# Fitting an antibody to a Gcp-like domain

A tyrosine on a helix marks this site, beside a patch of alanines and leucines bordered by acidic side chains. The target is a Gcp-like domain-containing protein from Candidatus Falkowbacteria, and the binder is an antibody Fv. Every structure and every effect on binding here is computed, not measured.

Target: MNLVIATENNKYFAVGLGGRKLQSFEILEERYQQSERLLDEIEKIIKKDKNELSDLGRIIVVIGPGDFSALRIGVATANALAYSLGIEVVGVRLNTWWLYLSYEQRLKKVWKVGLRQAQADTSKVKWVEPEYGREPNIG

Starting design: VH: QVQLKESGPGLVAPSQSLSITCTVSGFKHIFGKDNWVRQPPGKGLEWLGMIEAKGKTTYNSALKSRLSISKDNSKSQVFLKMNSLHTDDTARYYCARALLFVMKYWGQGTTLTVSS VL: DIQMTQSPASLSASVGETVTITCRASGNIRNIFAWYQQKQGKSPQLLVYYASILKDGVPSRFSGSGSGTQYSLKINSLQPEDFGSYYCQHDVGGLWTFGGGTKLEIK

A model of the two together, with the target as the first chain:
């Protein structure tokens, strides 16, 4: 069972759950208190399909490009869950062309790429970092 | 909104046992952890232990021989029991709910005085 | 068990000053690390989690930094409401440890 988390901007976040295919997902346009709501929506989507937290075997998370603060919330949540459950985490970098897609379609691309990356990478990574093209310009 | 409230005896004699109750209200997270933390007068915070949603407990190694944490999900209550009290156990006792690795929600605390 | 050494134990500063509080861990804690503020007579409150992420509503004059074994909380341009006690905290393997605390007092 895989969980996907996307928080690349402060206009929305998305969570999804499934096996080989993305079965269930939620797109939420919440501009504040993302970290509190993210955990609630993860619990909701797991219970929606009558799954348990222990059914998770992998977390897929968007690592960028995007808003620094928003990305850190999603990546930190994914890392903490993976650590707590003893499961792997896979970081997915957004393709520039995906930024023209709807949030739903973008999440499906992240899902497909994340699964492909997990199958190709045998390292079983338990921790990821957000990726920035360059350091923030601090005036 | 998650709220926590501690209730306890206030004053207990040395060598006796303490029992403090934390009543938790609001929505539940399946990975929430309920923690006990104490603070002696004028001193810092000391983590005592926690209980996970499924009932697994973990204790501060220095105190674990005297501690017991349990819960009653039907009453939304978490219990701290501490045996063989000493005057050094005088402190304000907090319950706190952690989301993953952060104690996001804290009760107001309840004061325990251990005195003859 | 991983030990936390928080410094300084107390600090006097004036409104408008910048201060830094540090915590050093005896082993790598992989940024599973938080800062709490406790005002006199109140419960602790979360300020910073995962070493550098501000909790919603915390003023931007607060910032957390660090990695591995050394972590810092910086408060720029102190305000009257910032005086109180500060604690670092980590979780490794389900064992939670607080730093010894820093009492921040008005000069």
């Amino acid at each position: 069972m895989n969980l996907v988390i996307a928080t690349e901007n402060n206009k929305y976040f998305a969570v999804g759950l499934g096996g080989r295919k993305l079965q269930s997902f939620e797109i939420l346009e919440e501009r504040y208190q993302q970290s509190e709501r993210l955990l609630d929506e993860i619990e909701k989507i797991i219970k929606k399909d009558k799954n348990e937290l222990s059914d998770l075997g992998r977390i897929i998370v968007v690592i960028g490009p995007g808003d620094f603060s928003a990305l850190r919330i999603g990546v930190a949540t994914a890392n903490a869950l993976a650590y707590s459950l003893g499961i792997e985490v896979v970081g997915v970098r957004l393709n520039t062309w995906w930024l023209y897609l709807s949030y739903e379609q973008r999440l499906k691309k992240v899902w497909k790429v994340g699964l492909r990356q997990a199958q190709a990478d045998t390292s079983k990574v338990k921790w990821v970092e957000p990726e920035y093209g360059r350091e923030p310009n601090i005036g | 909104q998650v709220q926590l409230k501690e209730s306890g005896p206030g004053l207990v004699a040395p060598s006796q046992s303490l029992s403090i109750t934390c009543t938790v209200s609001g929505f539940k997270h399946i990975f929430g952890k309920d923690n006990w933390v104490r603070q002696p007068p004028g001193k810092g915070l000391e983590w005592l232990g926690m209980i996970e949603a499924k009932g697994k407990t973990t204790y501060n190694s220095a105190l674990k021989s005297r501690l017991s944490i349990s819960k009653d999900n039907s009453k939304s209550q978490v219990f701290l029991k501490m045996n063989s009290l000493h005057t050094d156990d005088t402190a304000r006792y907090y319950c706190a709910r952690a989301l993953l690795f952060v104690m996001k929600y804290w009760g107001q605390g309840t004061t325990l005085t251990v005195s003859s | 068990d991983i030990q936390m050494t928080q410094s300084p134990a107390s600090l006097s500063a004036s409104v408008g000053e910048t201060v830094t509080i540090t915590c050093r861990a005896s082993g790598n804690i992989r940024n599973i690390f938080a800062w709490y503020q406790q005002k006199q007579g109140k419960s602790p409150q979360l300020l910073v989690y995962y070493a550098s992420i501000l909790k919603d509503g915390v003023p931007s004059r607060f910032s957390g930094s660090g990695s591995g074994t050394q972590y810092s909380l910086k408060i720029n341009s102190l305000q009257p409401e910032d005086f109180g006690s500060y604690y670092c905290q980590h979780d490794v393997g389900g064992l939670w440890t607080f730093g010894g605390g820093t009492k921040l007092e008005i000069k």

H: and L: mark the antibody's heavy and light chains, each numbered sequentially; target residues have no prefix. Each candidate is made from the parent, the best design so far.

## The central patch and its borders

H:F101 touches A80 and Y83, while L:Y50 lies against A76 and A80. For binding, is H:F101Y with L:Y50L an upgrade or a downgrade?

Prediction: A downgrade. No reliable bound arrangement emerges. Leucine may cover the small alanines less well than a ring, but either replacement could be responsible.

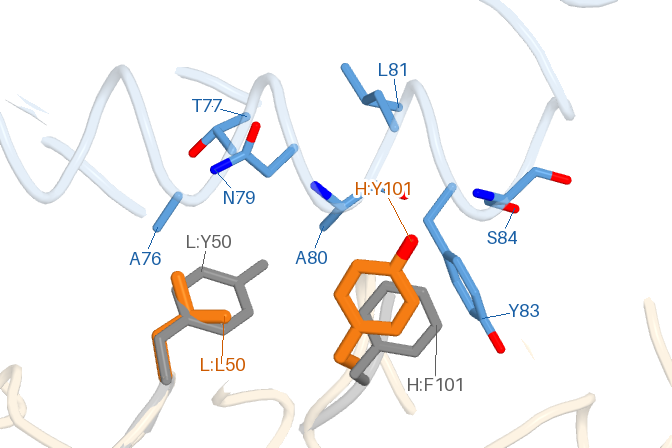
H:F101Y and L:Y50L overlaid on the parent's pose near A76, A80 and Y83, with old side chains gray, new ones orange and target residues blue. Each close-up shows one of several predicted models, with close polar atoms joined by dashes; the text counts only contacts that most of the models share.

H:F31 sits among L39, L53 and L81; H:Y105 hydrogen-bonds to E36, and framework residue L:Y49 to S35. Do H:F31Y, H:Y105H and L:Y49Q make binding stronger or weaker?

Prediction: Weaker. The antibody's placement is uncertain. One possible cost is putting a hydroxyl among leucines.

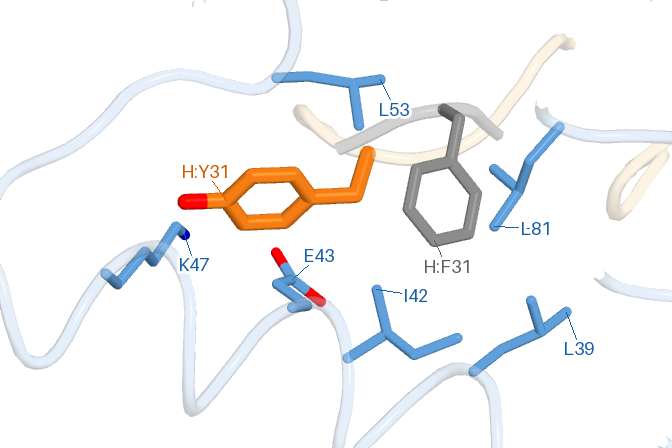
H:F31Y overlaid on the parent's pose near L39, L53 and L81.

H:K54 has no lasting contact, and L:Y50 covers A76 and A80. Is H:K54R with L:Y50F favourable or unfavourable?

Prediction: Unfavourable. Both replacements are conservative, and no trustworthy structure explains the decline.

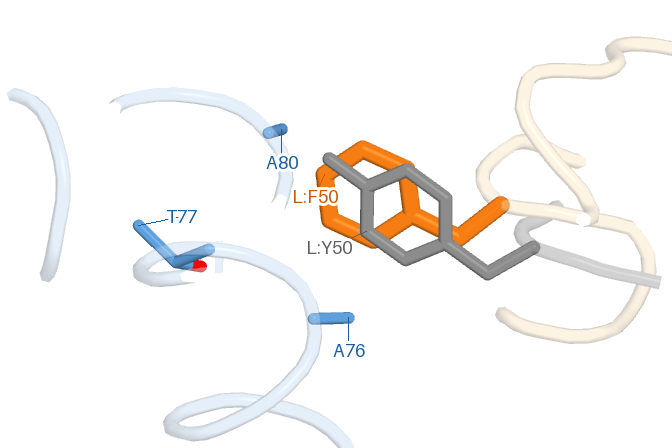
L:Y50F beside A76, T77 and A80.

H:I30 touches L53 and E43, hydrogen-bonding to the latter through its backbone; H:K104 forms a salt bridge with E36; L:N31 has no steady partner. Are H:I30L, H:K104R and L:N31K an upgrade or a downgrade?

Prediction: A large upgrade, and the new parent. H:L30 adds I46, H:R104 rests against E36 without the salt bridge, and L:K31 reaches W127. Nearby, H:H29 bonds to E43 and H:L99 meets E36. Broader coverage probably helps, though no replacement is isolated.

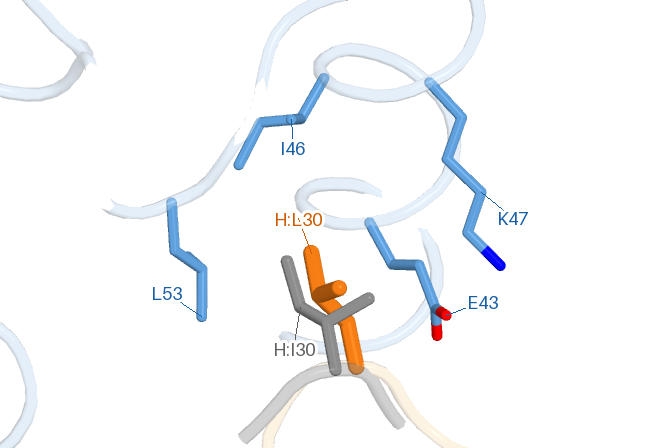
H:I30L among E43, I46 and L53.

H:L30 touches E43, I46 and L53, H:F101 touches A80, and the L:D91 backbone bonds to Y83. With H:L30I, H:F101L and L:D91Y, is binding stronger or weaker?

Prediction: Stronger, so all three carry forward. H:I30 gives up I46, but H:L101, L:Y91 and L:R30 gather around Y83, and L:S52 bonds to R72. Enclosing the target's tyrosine plausibly supplies the gain.

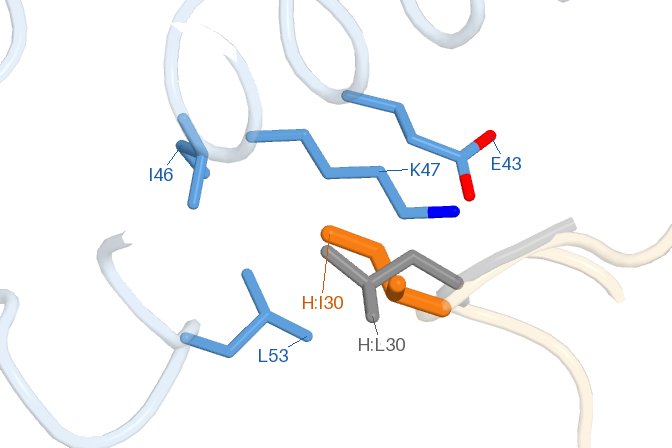
H:L30I among E43, I46 and L53.

## The acidic helix and the light-chain flank

H:F31 nestles among L39, I42, E43, L53 and L81; H:R104 now forms a salt bridge with E36; L:S52 bonds to R72. Are H:F31Y, H:R104A and L:S52N favourable or unfavourable?

Prediction: Strongly unfavourable. No dependable pose results. A buried hydroxyl and a lost charge pair are both plausible causes.

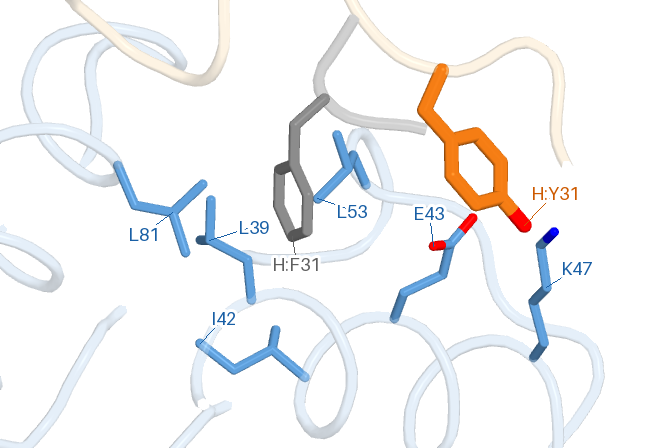
H:F31Y superimposed on the parent's pose near L39, I42 and L81.

H:Y105 bonds to E36, L:K31 pairs with E129, and L:Y50 covers A76 and A80. Are H:Y105Q, L:K31R and L:Y50L an upgrade or a downgrade?

Prediction: A large downgrade, with contacts unresolved. Every candidate replacing L:Y50 has lost a clear pose, suggesting this tyrosine matters, although it never changes alone.

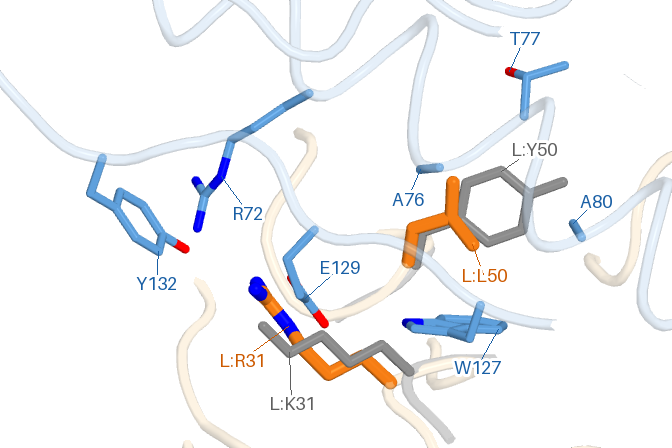
L:Y50L and L:K31R overlaid on the parent's pose near A76, A80, W127 and E129.

H:I30 lies against E43 and L53, and H:R104 pairs with E36. Does H:I30Y with H:R104K make binding stronger or weaker?

Prediction: Much weaker. The complex cannot be placed reliably. Since the starting design accommodates H:K104, the bulky tyrosine is the likelier cause.

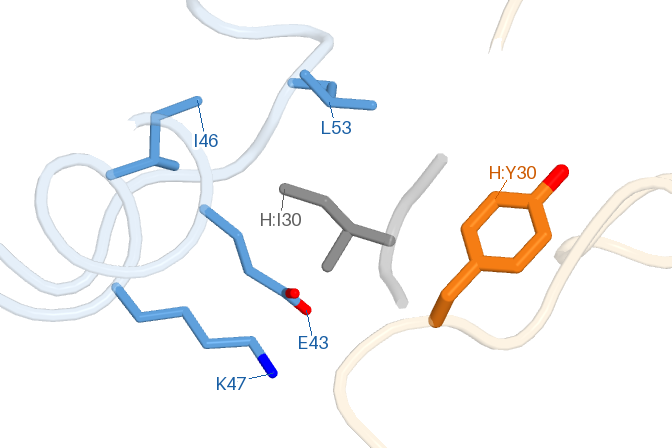
H:I30Y superimposed on the parent's pose near E43, K47 and L53.

## Around R72, E43 and Y83

H:K33 grazes S84, L:S52 bonds to R72, and L:Y91 leans on Y83. Are H:K33Q, L:S52W and L:Y91V favourable or unfavourable?

Prediction: Unfavourable. H:Q33 finds no steady partner, while L:W52 only brushes R72 and L:V91 scarcely reaches Y83. Losing both a hydrogen bond and ring packing may explain it.

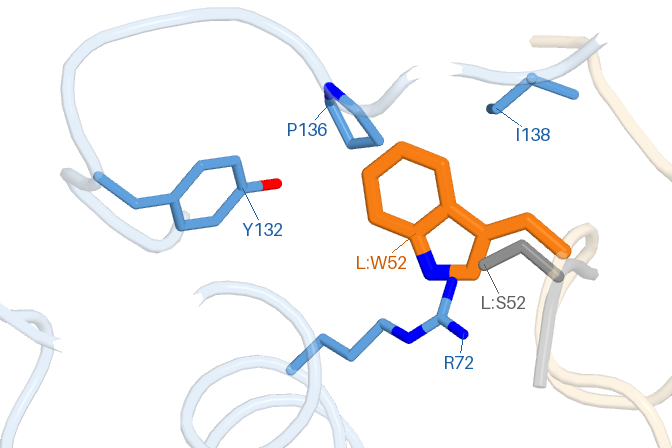
L:S52W near R72, Y132, P136 and I138.

H:F27 skims D40, and L:S52 bonds to R72. Is H:F27H with L:S52T an upgrade or a downgrade?

Prediction: Neither; a sideways move, and the parent stays. H:H27 gains a hydrogen bond to E43, while L:T52 touches R72 without one. The effects may cancel.

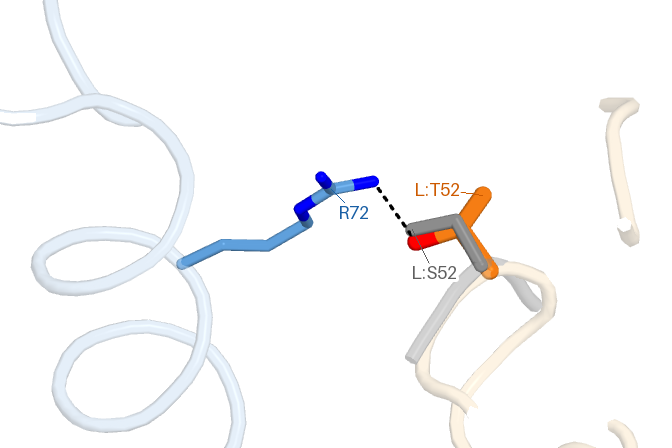
L:S52T beside R72.

H:H29 touches L39 and bonds to D40 and E43; L:S52 bonds to R72. With H:H29S and L:S52N, is binding stronger or weaker?

Prediction: Stronger, making this the parent. H:S29 keeps only the E43 bond, and L:N52 holds R72 through its backbone. Q34 gains hydrogen bonds from L:Y49 and the backbones of L:L54 and L:D56. The smaller serine may let the antibody settle differently, though credit cannot be divided.

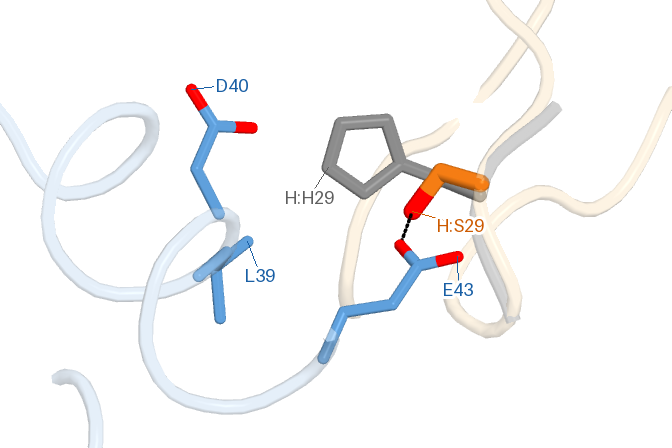
H:H29S beside L39, D40 and E43.

H:K33 and L:V92 make only glancing contact with S84 and Y83, respectively. Is H:K33S with L:V92A favourable or unfavourable?

Prediction: Neither; it looks neutral and is not kept. H:S33 has no lasting contact, and L:A92 still grazes Y83. Both side chains seem to contribute little.

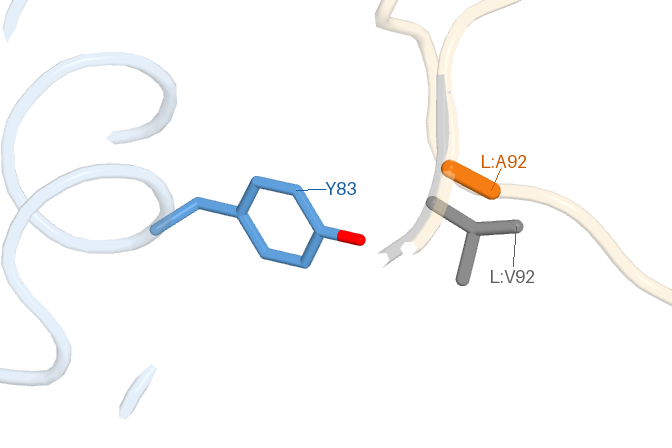
L:V92A beside Y83.

L:R30 spans Y83 and W127, L:F33 has no steady target contact, and L:V92 brushes Y83. Are L:R30Y, L:F33L and L:V92A an upgrade or a downgrade?

Prediction: A large downgrade. L:Y30 keeps only W127, L:L33 remains out of contact, and L:A92 meets Y83. Despite gains at I46, N79 and A80, hydrogen bonds to Q34, S35 and E36 disappear. L:V92A appears tolerated in the previous candidate, so the other replacements may be shifting the fit.

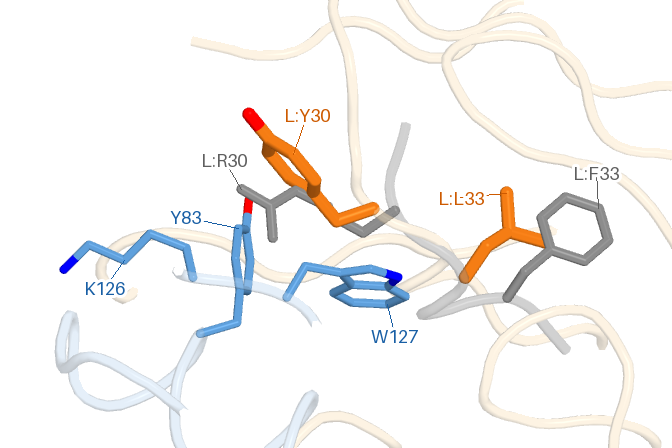
L:R30Y and L:F33L with Y83, K126 and W127.

H:F27 skims D40 and E43, L:R30 spans Y83 and W127, and L:I53 rests on R72 and I73. Do H:F27N, L:R30F and L:I53Y make binding stronger or weaker?

Prediction: Weaker. H:N27 grazes D40, L:F30 keeps both partners, and L:Y53 trades I73 for A76 while bonding to the R72 backbone. Contacts form at S84 and T77, but H:R104 leaves S35 and E36, and L:I32 leaves A80. Those losses may outweigh the gains.

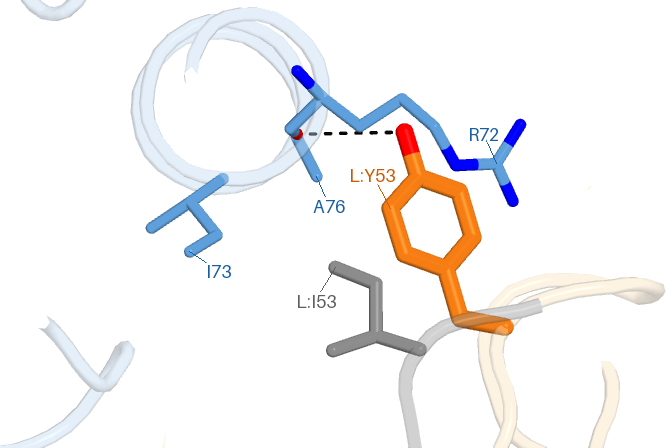
L:I53Y beside R72, I73 and A76.

## The Q34–E36 edge and the neighbouring helix

H:I30 touches E43 and L53; H:L100 sits among L39, A80 and L81; H:Y105 bonds to E36. Are H:I30H, H:L100V and H:Y105R favourable or unfavourable?

Prediction: Unfavourable. H:V100 keeps the same partners and H:R105 forms a salt bridge with E36, but H:H30 trades L53 for K47, and Q34 loses bonds from L:Y49 and L:L54. The new charge pair apparently cannot compensate.

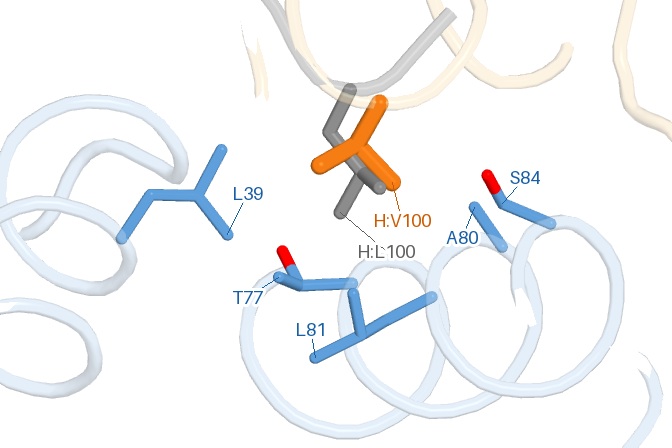
H:L100V among L39, A80 and L81.

H:R104 bonds to S35 and touches E36, L:Y49 bonds to Q34 and S35, and the L:N52 backbone holds R72. Are H:R104H, L:Y49K and L:N52E an upgrade or a downgrade?

Prediction: Neither; the parent stays. H:H104 touches E36, L:K49 bonds to S35, and L:E52 forms a salt bridge with R72. That gain may be offset as L:D56 approaches the like-charged E36 and links to Q34, E36 and E129 break.

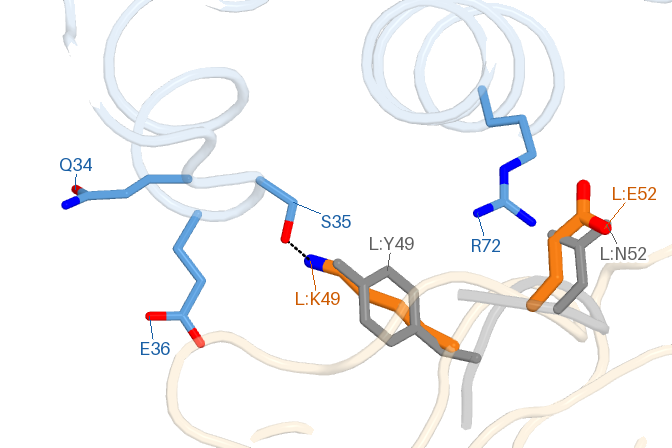
L:Y49K and L:N52E with Q34, S35, E36 and R72.

L:I53 rests on R72 and I73, and L:Y91 on Y83. With L:I53N and L:Y91K, is binding stronger or weaker?

Prediction: Much weaker. L:N53 hardly reaches R72, and L:K91 only skims Y83. H:L101 gains A80 as L:I32 loses it, and bonds to Q34 and S35 disappear. Polar side chains probably substitute poorly for this hydrophobic packing.

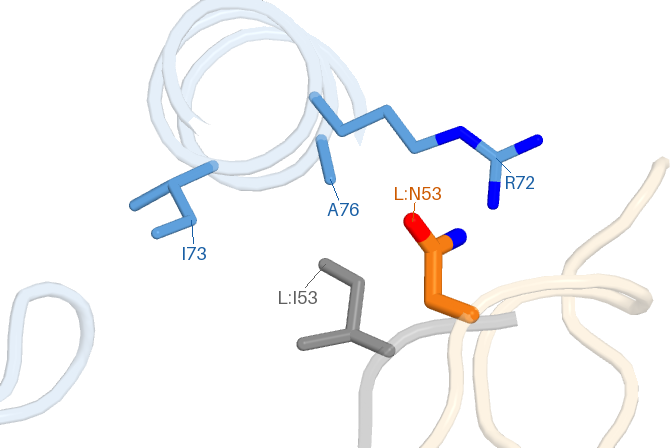
L:I53N beside R72, I73 and A76.

## The whole interface

The best design is the candidate that introduces H:H29S and L:S52N, inheriting H:F101L, H:K104R, L:N31K and L:D91Y. It is predicted to bind far better than the start, with a confidently modelled interface.

Final design: VH: QVQLKESGPGLVAPSQSLSITCTVSGFKSIFGKDNWVRQPPGKGLEWLGMIEAKGKTTYNSALKSRLSISKDNSKSQVFLKMNSLHTDDTARYYCARALLLVMRYWGQGTTLTVSS VL: DIQMTQSPASLSASVGETVTITCRASGNIRKIFAWYQQKQGKSPQLLVYYANILKDGVPSRFSGSGSGTQYSLKINSLQPEDFGSYYCQHYVGGLWTFGGGTKLEIK

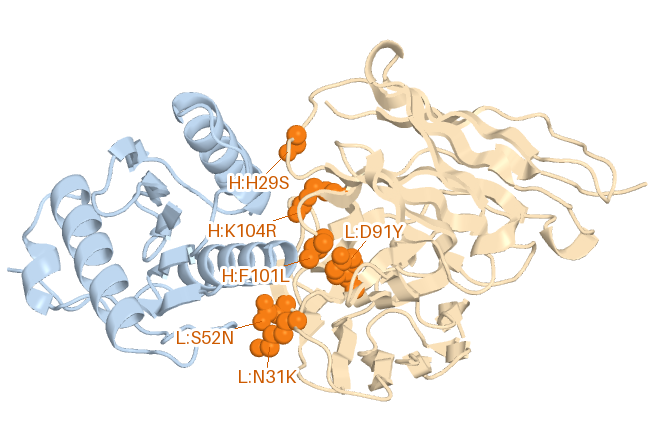
The final complex, with the target pale blue, the binder pale orange and side chains that differ from the start as orange spheres.

What does this target want? Because replacements come in groups, each preference is an inference. The predictions favour a hydrophobic centre: aliphatic H:I30 against L53, H:F31 and H:L100 against L39 and L81, and the L:Y50 ring over A76 and A80. Alongside, they favour aromatic L:Y91 and long-chained L:R30 around Y83, with nonpolar L:I53 against R72 and I73.

At the rim they favour polar partners: small H:S29 for E43, H:R104 and H:Y105 for S35 and E36, L:Y49 and nearby backbone for Q34, L:N52 for R72, and positive L:K31 for E129.

They discourage rings at H:30, a hydroxyl on H:F31, replacing L:Y50, and trading hydrophobic packing for polar side chains. New contacts bring no predicted gain in candidates that also lose hydrogen bonds along Q34, S35 and E36.